# Designing a minibinder for an M67 metallopeptidase

Our target is an M67 family metallopeptidase from Erythrobacteraceae, or possibly one domain of it. The site combines an exposed helix with neighboring strands and loops.

Target sequence: MRVTISSALMEEMFDHAASAAPHEACGIMLAADPANAEHITGLLPSPNVHPAPDTHFEIDPQILVDVLRQERAGGARVAGYYHSHPVGRARPSATDGALSPRDGRLWAIIGEGTAAFWRDGEDGFQKVSYLIDDR

The starting 72-residue minibinder: MSRRYTERDLRTINLALREREKSSPANRASFDAFLDYYDALRHFGARSKDLSDRESLLRFFEKFFPDFREER

Predicted structure:
Amino acid sequence: MRVTISSALMEEMFDHAASAAPHEACGIMLAADPANAEHITGLLPSPNVHPAPDTHFEIDPQILVDVLRQERAGGARVAGYYHSHPVGRARPSATDGALSPRDGRLWAIIGEGTAAFWRDGEDGFQKVSYLIDDR
Amino acid sequence: MSRRYTERDLRTINLALREREKSSPANRASFDAFLDYYDALRHFGARSKDLSDRESLLRFFEKFFPDFREER
Repeated sequence: MRVTISSALMEEMFDHAASAAPHEACGIMLAADPANAEHITGLLPSPNVHPAPDTHFEIDPQILVDVLRQERAGGARVAGYYHSHPVGRARPSATDGALSPRDGRLWAIIGEGTAAFWRDGEDGFQKVSYLIDDR
Repeated sequence: MSRRYTERDLRTINLALREREKSSPANRASFDAFLDYYDALRHFGARSKDLSDRESLLRFFEKFFPDFREER
């Protein structure tokens, strides 16, 4: 199972991570086809509203509520979430692993100039390969 | 693996379900979206607000759910 995403969306995540530093950037990944949640077709950047934004992230409640309402009404699927590590690698922290709810959503993590995709499985986060799809 | 709800989580979920049952059909969609939102917060480990009492829950709805109407 592979994630597909355009180069433009990847660049958008990298740009957000750079502009948010030294705070963690965060946002939502969208899939237009709910039957193909691994095909990422949109992003919703969010302010990081966590009280400790240099080491944690929290998506703005208004943005998250609105997108989940749209998904329930038949809109784009919330495929998952992205966030950045201003200091650290593109992989889940110990905190990320301890709190994951295993709901089938993807995590994209940006760190040290790279991005990686992860899915929470029974044995913890498993790295997911991705392909750039500019069609 | 089973995930554990905190006692506060269970109070919040049960409160939202009770308020949903008493609400008009127009408001029920907002409670359903709230339950989705509340579950999504588990990804972040950040439930910084205690929404387990009715006043706090309804204020949250008034702020973030534009279609929510508390009527007399």

Every structure and binding effect here is inferred by computation, not observed. Each candidate edits the incumbent, our best design so far, and is compared with it.

## H43Q, G45L, F65Y and P66Q

This candidate is predicted to bind far worse. It has no reliable pose, so we reason from the incumbent. There, binder H43 hydrogen-bonds to target D103 and W107, and binder F65 rests on target V65 and R69. Either site could be disturbed.

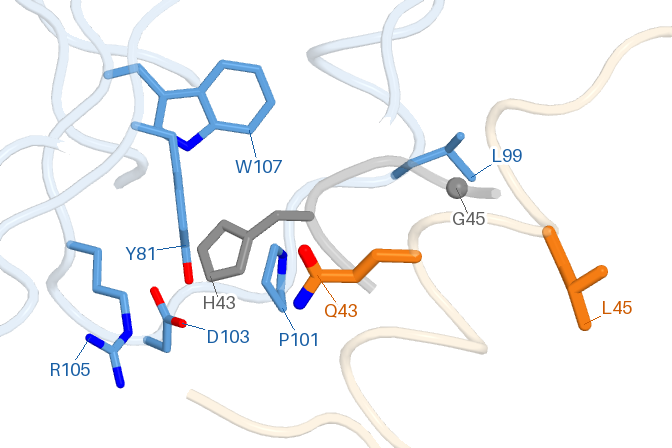
H43Q and G45L overlaid on the earlier pose near target L99, D103 and W107, with old side chains gray, new ones orange and target residues blue. The close-ups each come from a single predicted structure, whose polar contacts are dashed; some don't hold up in repeat predictions, and the text doesn't count them.

## M1L, D32M, D36E and Y37Q

These edits are expected to make a much weaker binder. No pose is dependable. Glutamine may poorly replace binder Y37 against the nonpolar target residues P61, L64 and V65, while lengthening D36 could misalign its salt bridge to target R72.

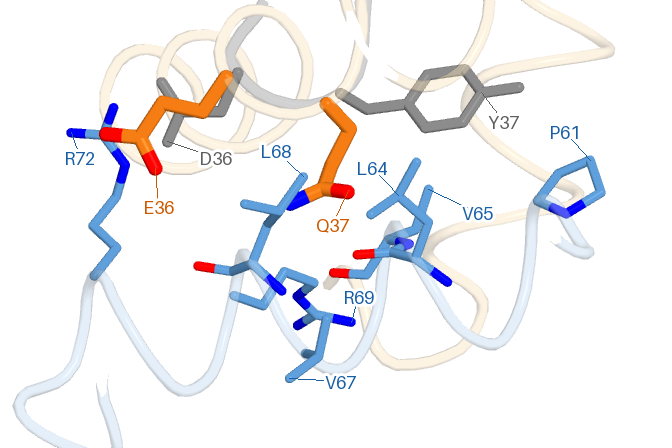
Y37Q and D36E overlaid on the earlier pose near target P61, L64, V65 and R72.

## D32Y, A33T, F44M and F65V

The combination underperforms badly in silico. Its placement is uncertain, but it removes two contacting rings: binder F44, against target F57, I59 and Y81, and binder F65, against the target helix. Lost packing is a plausible cause.

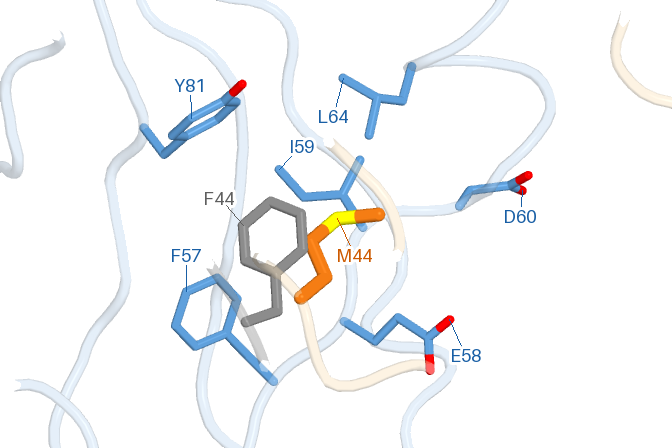
F44M overlaid on the earlier pose near target F57, I59 and Y81.

## Y37F, A40Q and F65Y

This set is predicted to boost binding greatly, and becomes the incumbent. The pose shifts. Without its hydroxyl, the binder's ring at 37 leaves target P61, L64 and V65 for L68, R69 and R72, while binder L41 takes over P61 and V65. Binder Q40 reaches target L68, though the new tyrosine only grazes target V65. The gain may reflect this overall reseating.

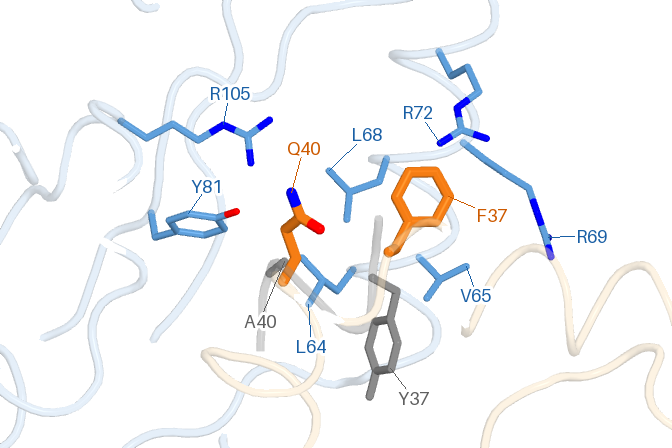
Y37F and A40Q near target L64, V65, L68, R69 and R72.

## S2A and F44P

The pair is computed to be strongly unfavorable. No credible pose emerges. Binder F44 lies against target F57, I59, Y81, P101 and W107, and makes a backbone hydrogen bond with I59. Proline would shrink that contact and probably distort the helix.

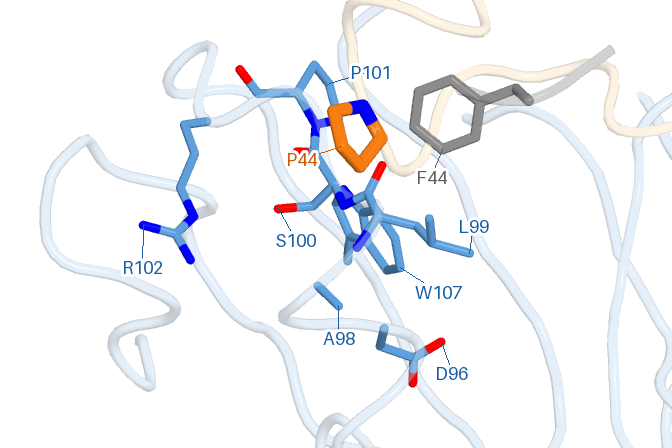
F44P overlaid on the earlier pose near target P101 and W107.

## D39N and Y65F

This candidate is predicted to bind better, so we keep both edits. The binder's restored phenylalanine settles onto target V65, a nonpolar partner that may suit a ring without a hydroxyl. Binder N39, like the aspartate before it, only brushes target P101.

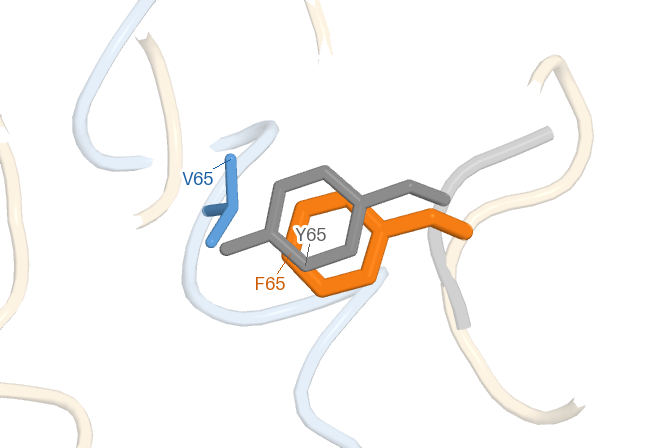
Y65F beside target V65.

## F37L and R47D

These edits are predicted to diminish binding sharply. The pose is unresolved. Leucine offers less surface to target L68, R69 and R72. Binder R47 contacts target F57, E58 and L99, and replacing it with aspartate could bring repulsion from E58.

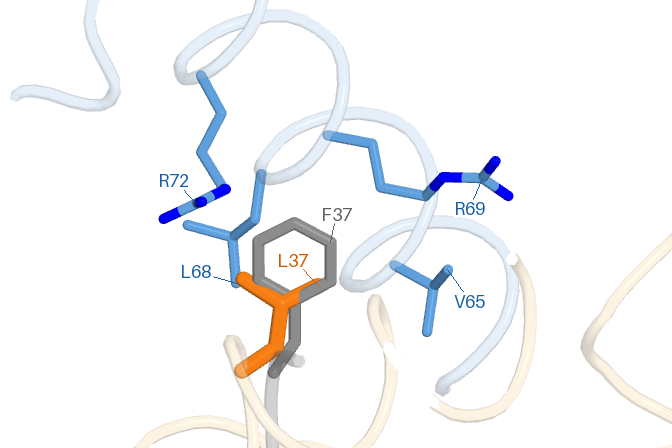
F37L near target L68, R69 and R72.

## M1K, R3Q, L41P and A46V

We expect a far weaker binder here. The model cannot place it reliably. Binder R3 hydrogen-bonds to the backbone of target G97 and S100, which shorter glutamine may not reach. Proline could also bend the helix where binder L41 meets target P61 and V65.

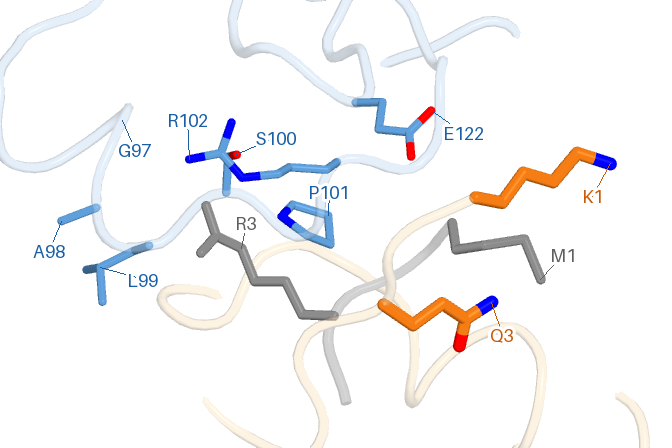
R3Q and M1K near target G97, S100, R102 and E122.

## R3Q, N39L and G45R

This trio is predicted to bind much worse. With no trustworthy pose, losing binder R3 is again a suspect. So is crowding, since binder G45 sits near target E58, I59, P61 and L64, where arginine may not fit.

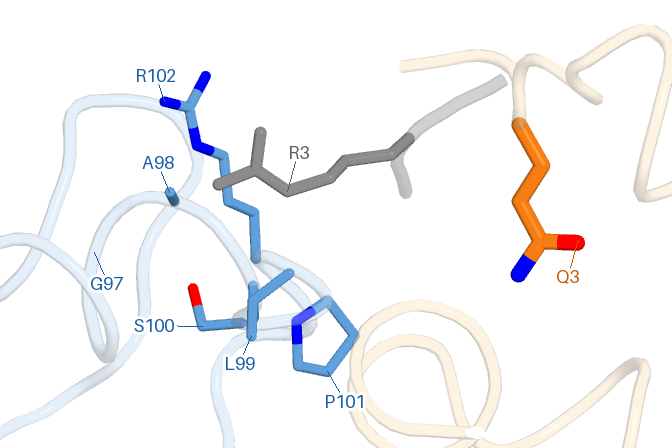
R3Q overlaid on the earlier pose near target G97, S100 and R102.

## S30P, F37I, F44L and F64Y

This candidate outperforms the incumbent in silico and replaces it. Binder I37 lies on target V65 and L68, a good nonpolar match. Binder L44 keeps most of phenylalanine's partners and the backbone bond to target I59. Binder Y64 retains target P61 and adds Q62, while binder P30 skims target R69. Elsewhere, binder N39 gains a hydrogen bond to the backbone of target P101.

We cannot assign the credit, but neither 37 nor 44 evidently needs a ring. That turns suspicion toward R47D in the earlier pairing with F37L.

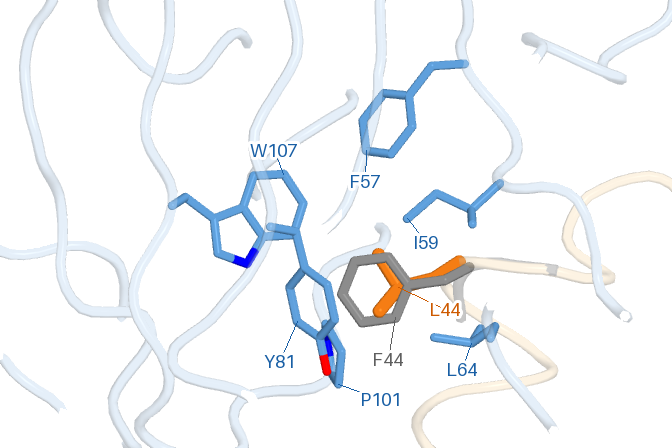
F44L near target F57, I59, Y81, P101 and W107.

## D36E, L44K and S48T

These edits are computed to be highly unfavorable. No convincing pose results. Lysine probably pays for carrying a charge into the largely aromatic target pocket around binder L44. The other edits could disturb the binder's bonds to target R72 and E58.

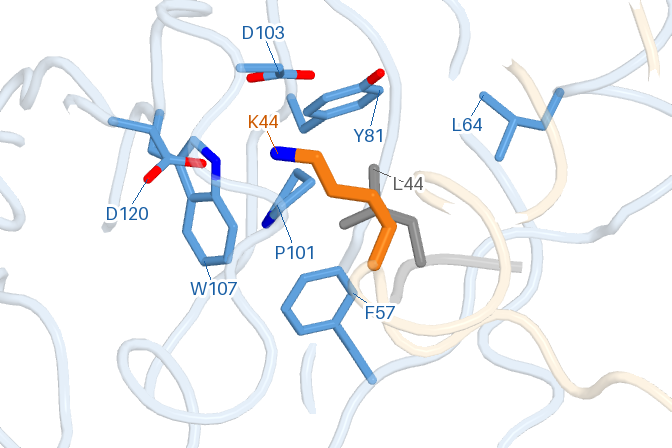
L44K near target F57, Y81, P101 and W107.

## D36N and G45V

The pair is predicted to diminish binding severely. Its pose is uncertain. Asparagine removes the charge behind binder D36's salt bridge with target R72, and valine is the third bulkier replacement for binder G45 to appear in a much weaker candidate.

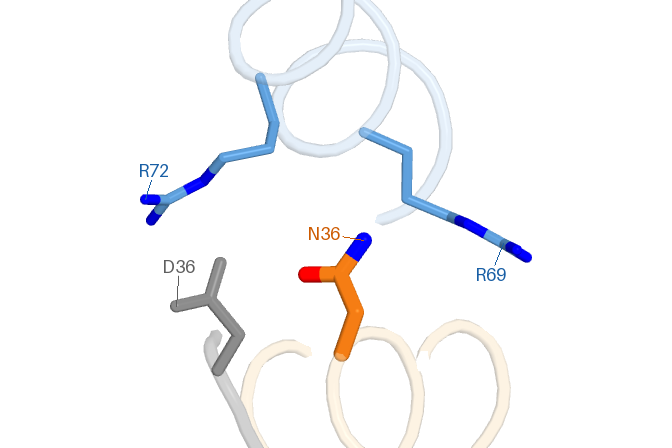
D36N overlaid on the earlier pose near target R69 and R72.

## M1R, P30S, S48D and F60I

This set underperforms by a wide margin in silico. Binder S48 touches target P51 and hydrogen-bonds to E58; aspartate loses both, perhaps through repulsion. Binder R1 and I60 lose hold of target E122 and P61, respectively, and binder R3 gives up its bonds to the target backbone.

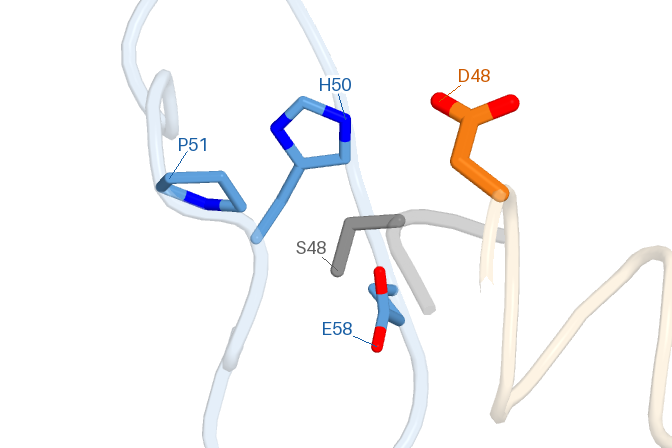
S48D near target H50, P51 and E58.

## N39H and K49E

This candidate is expected to be a weaker binder. Histidine loses binder N39's hydrogen bond to target P101, and reversing binder K49's charge breaks its salt bridge with target E58. Binder R3's bonds to the target backbone also disappear, which these local changes do not readily explain.

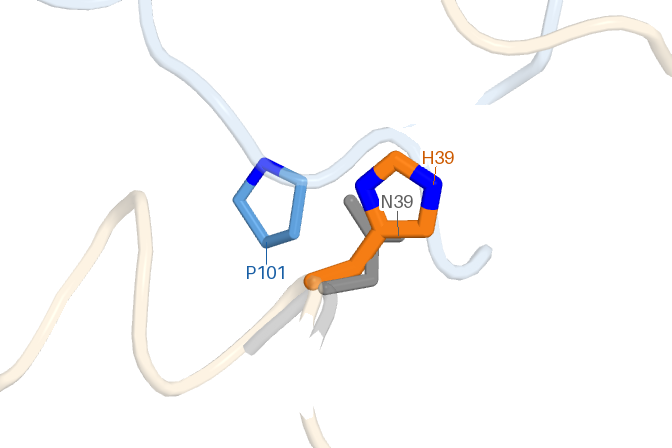
N39H beside target P101.

## L44Y and S48F

These edits are predicted to bind worse. Binder Y44 keeps leucine's pocket contacts and adds a hydrogen bond to target W107. Binder F48, however, moves to target P61 and abandons serine's bonds to E58, while binder R3 and N39 also lose hydrogen bonds. Those losses may outweigh the gain.

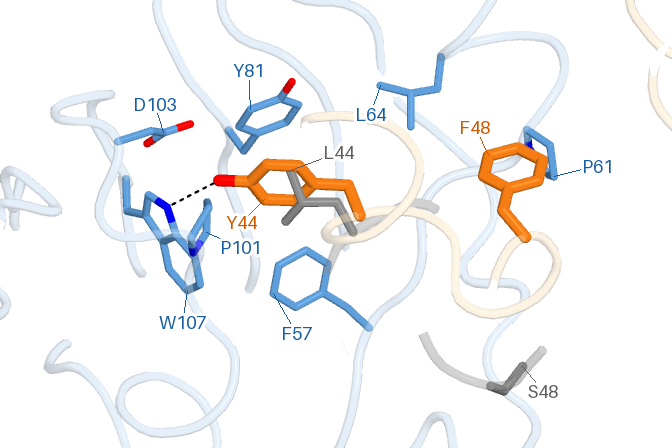
L44Y and S48F near target F57, P61, Y81 and W107.

## P30I and L41P

The combination is computed to be very unfavorable. No pose is reliable. Binder P30 has little target contact, whereas L41 rests on target V65 from within a helix. Proline there, now in a second much weaker candidate, is the likelier cause.

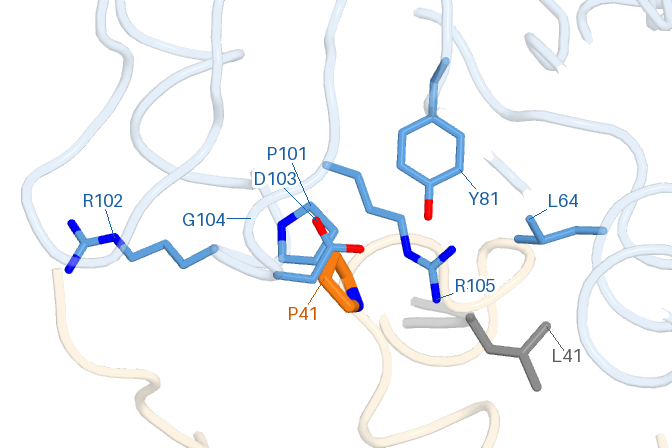
L41P overlaid on the earlier pose near target L64, Y81 and P101.

## N39K, S48N and D67E

This candidate underperforms in silico. Binder E67 preserves the salt bridge to target R69, but binder K39 loses the hydrogen bond to target P101. Binder N48 still bonds to target E58, yet both it and R47 lose their backbone bonds to that residue, suggesting a less snug loop.

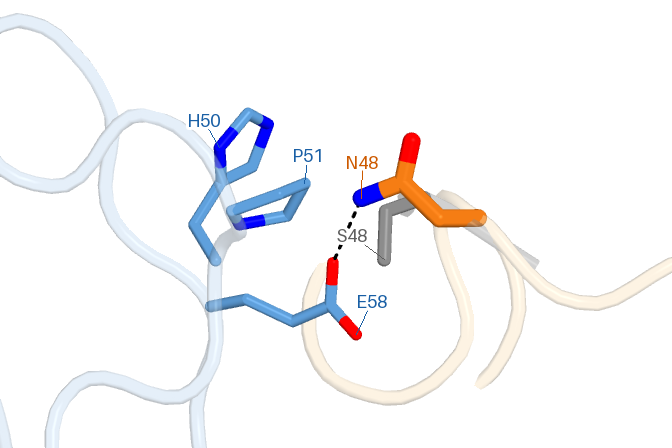
S48N near target H50, P51 and E58.

## The best design

The best design is the candidate that introduces S30P, F37I, F44L and F64Y: MSRRYTERDLRTINLALREREKSSPANRAPFDAFLDIYNQLRHLGARSKDLSDRESLLRFFEKYFPDFREER

Relative to the start, it carries S30P, Y37I, D39N, A40Q, F44L and F64Y. It is predicted to bind far better, with a confidently modelled interface.

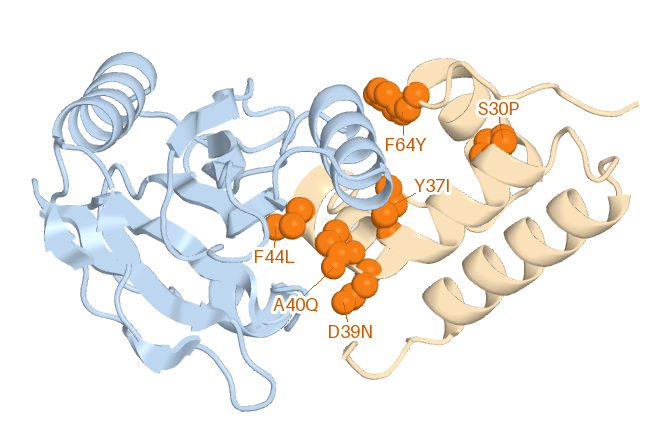
The final complex, with the target pale blue, the binder pale orange and side chains that differ from the start as orange spheres.

## What this target wants

The predictions favor a nonpolar core: binder L44 in the pocket of target F57, Y81, P101 and W107, and binder I37, L41 and F65 against the target helix around V65. Binder rings at 60 and 64 cover target P61.

Around that core, they favor complementary charges, with binder D36 and D67 facing target R72 and R69, and binder R47 and K49 beside target E58. A small hydrogen-bonding serine suits binder position 48. Binder R3, N39 and H43 bond to the backbone of the target loop region from G97 to P101.

Because edits always come in groups, individual preferences remain inferences. Still, the predictions argue against proline at binder 41 or 44, charge at 44, bulk at 45, replacing D36, and acidic side chains at 47 through 49.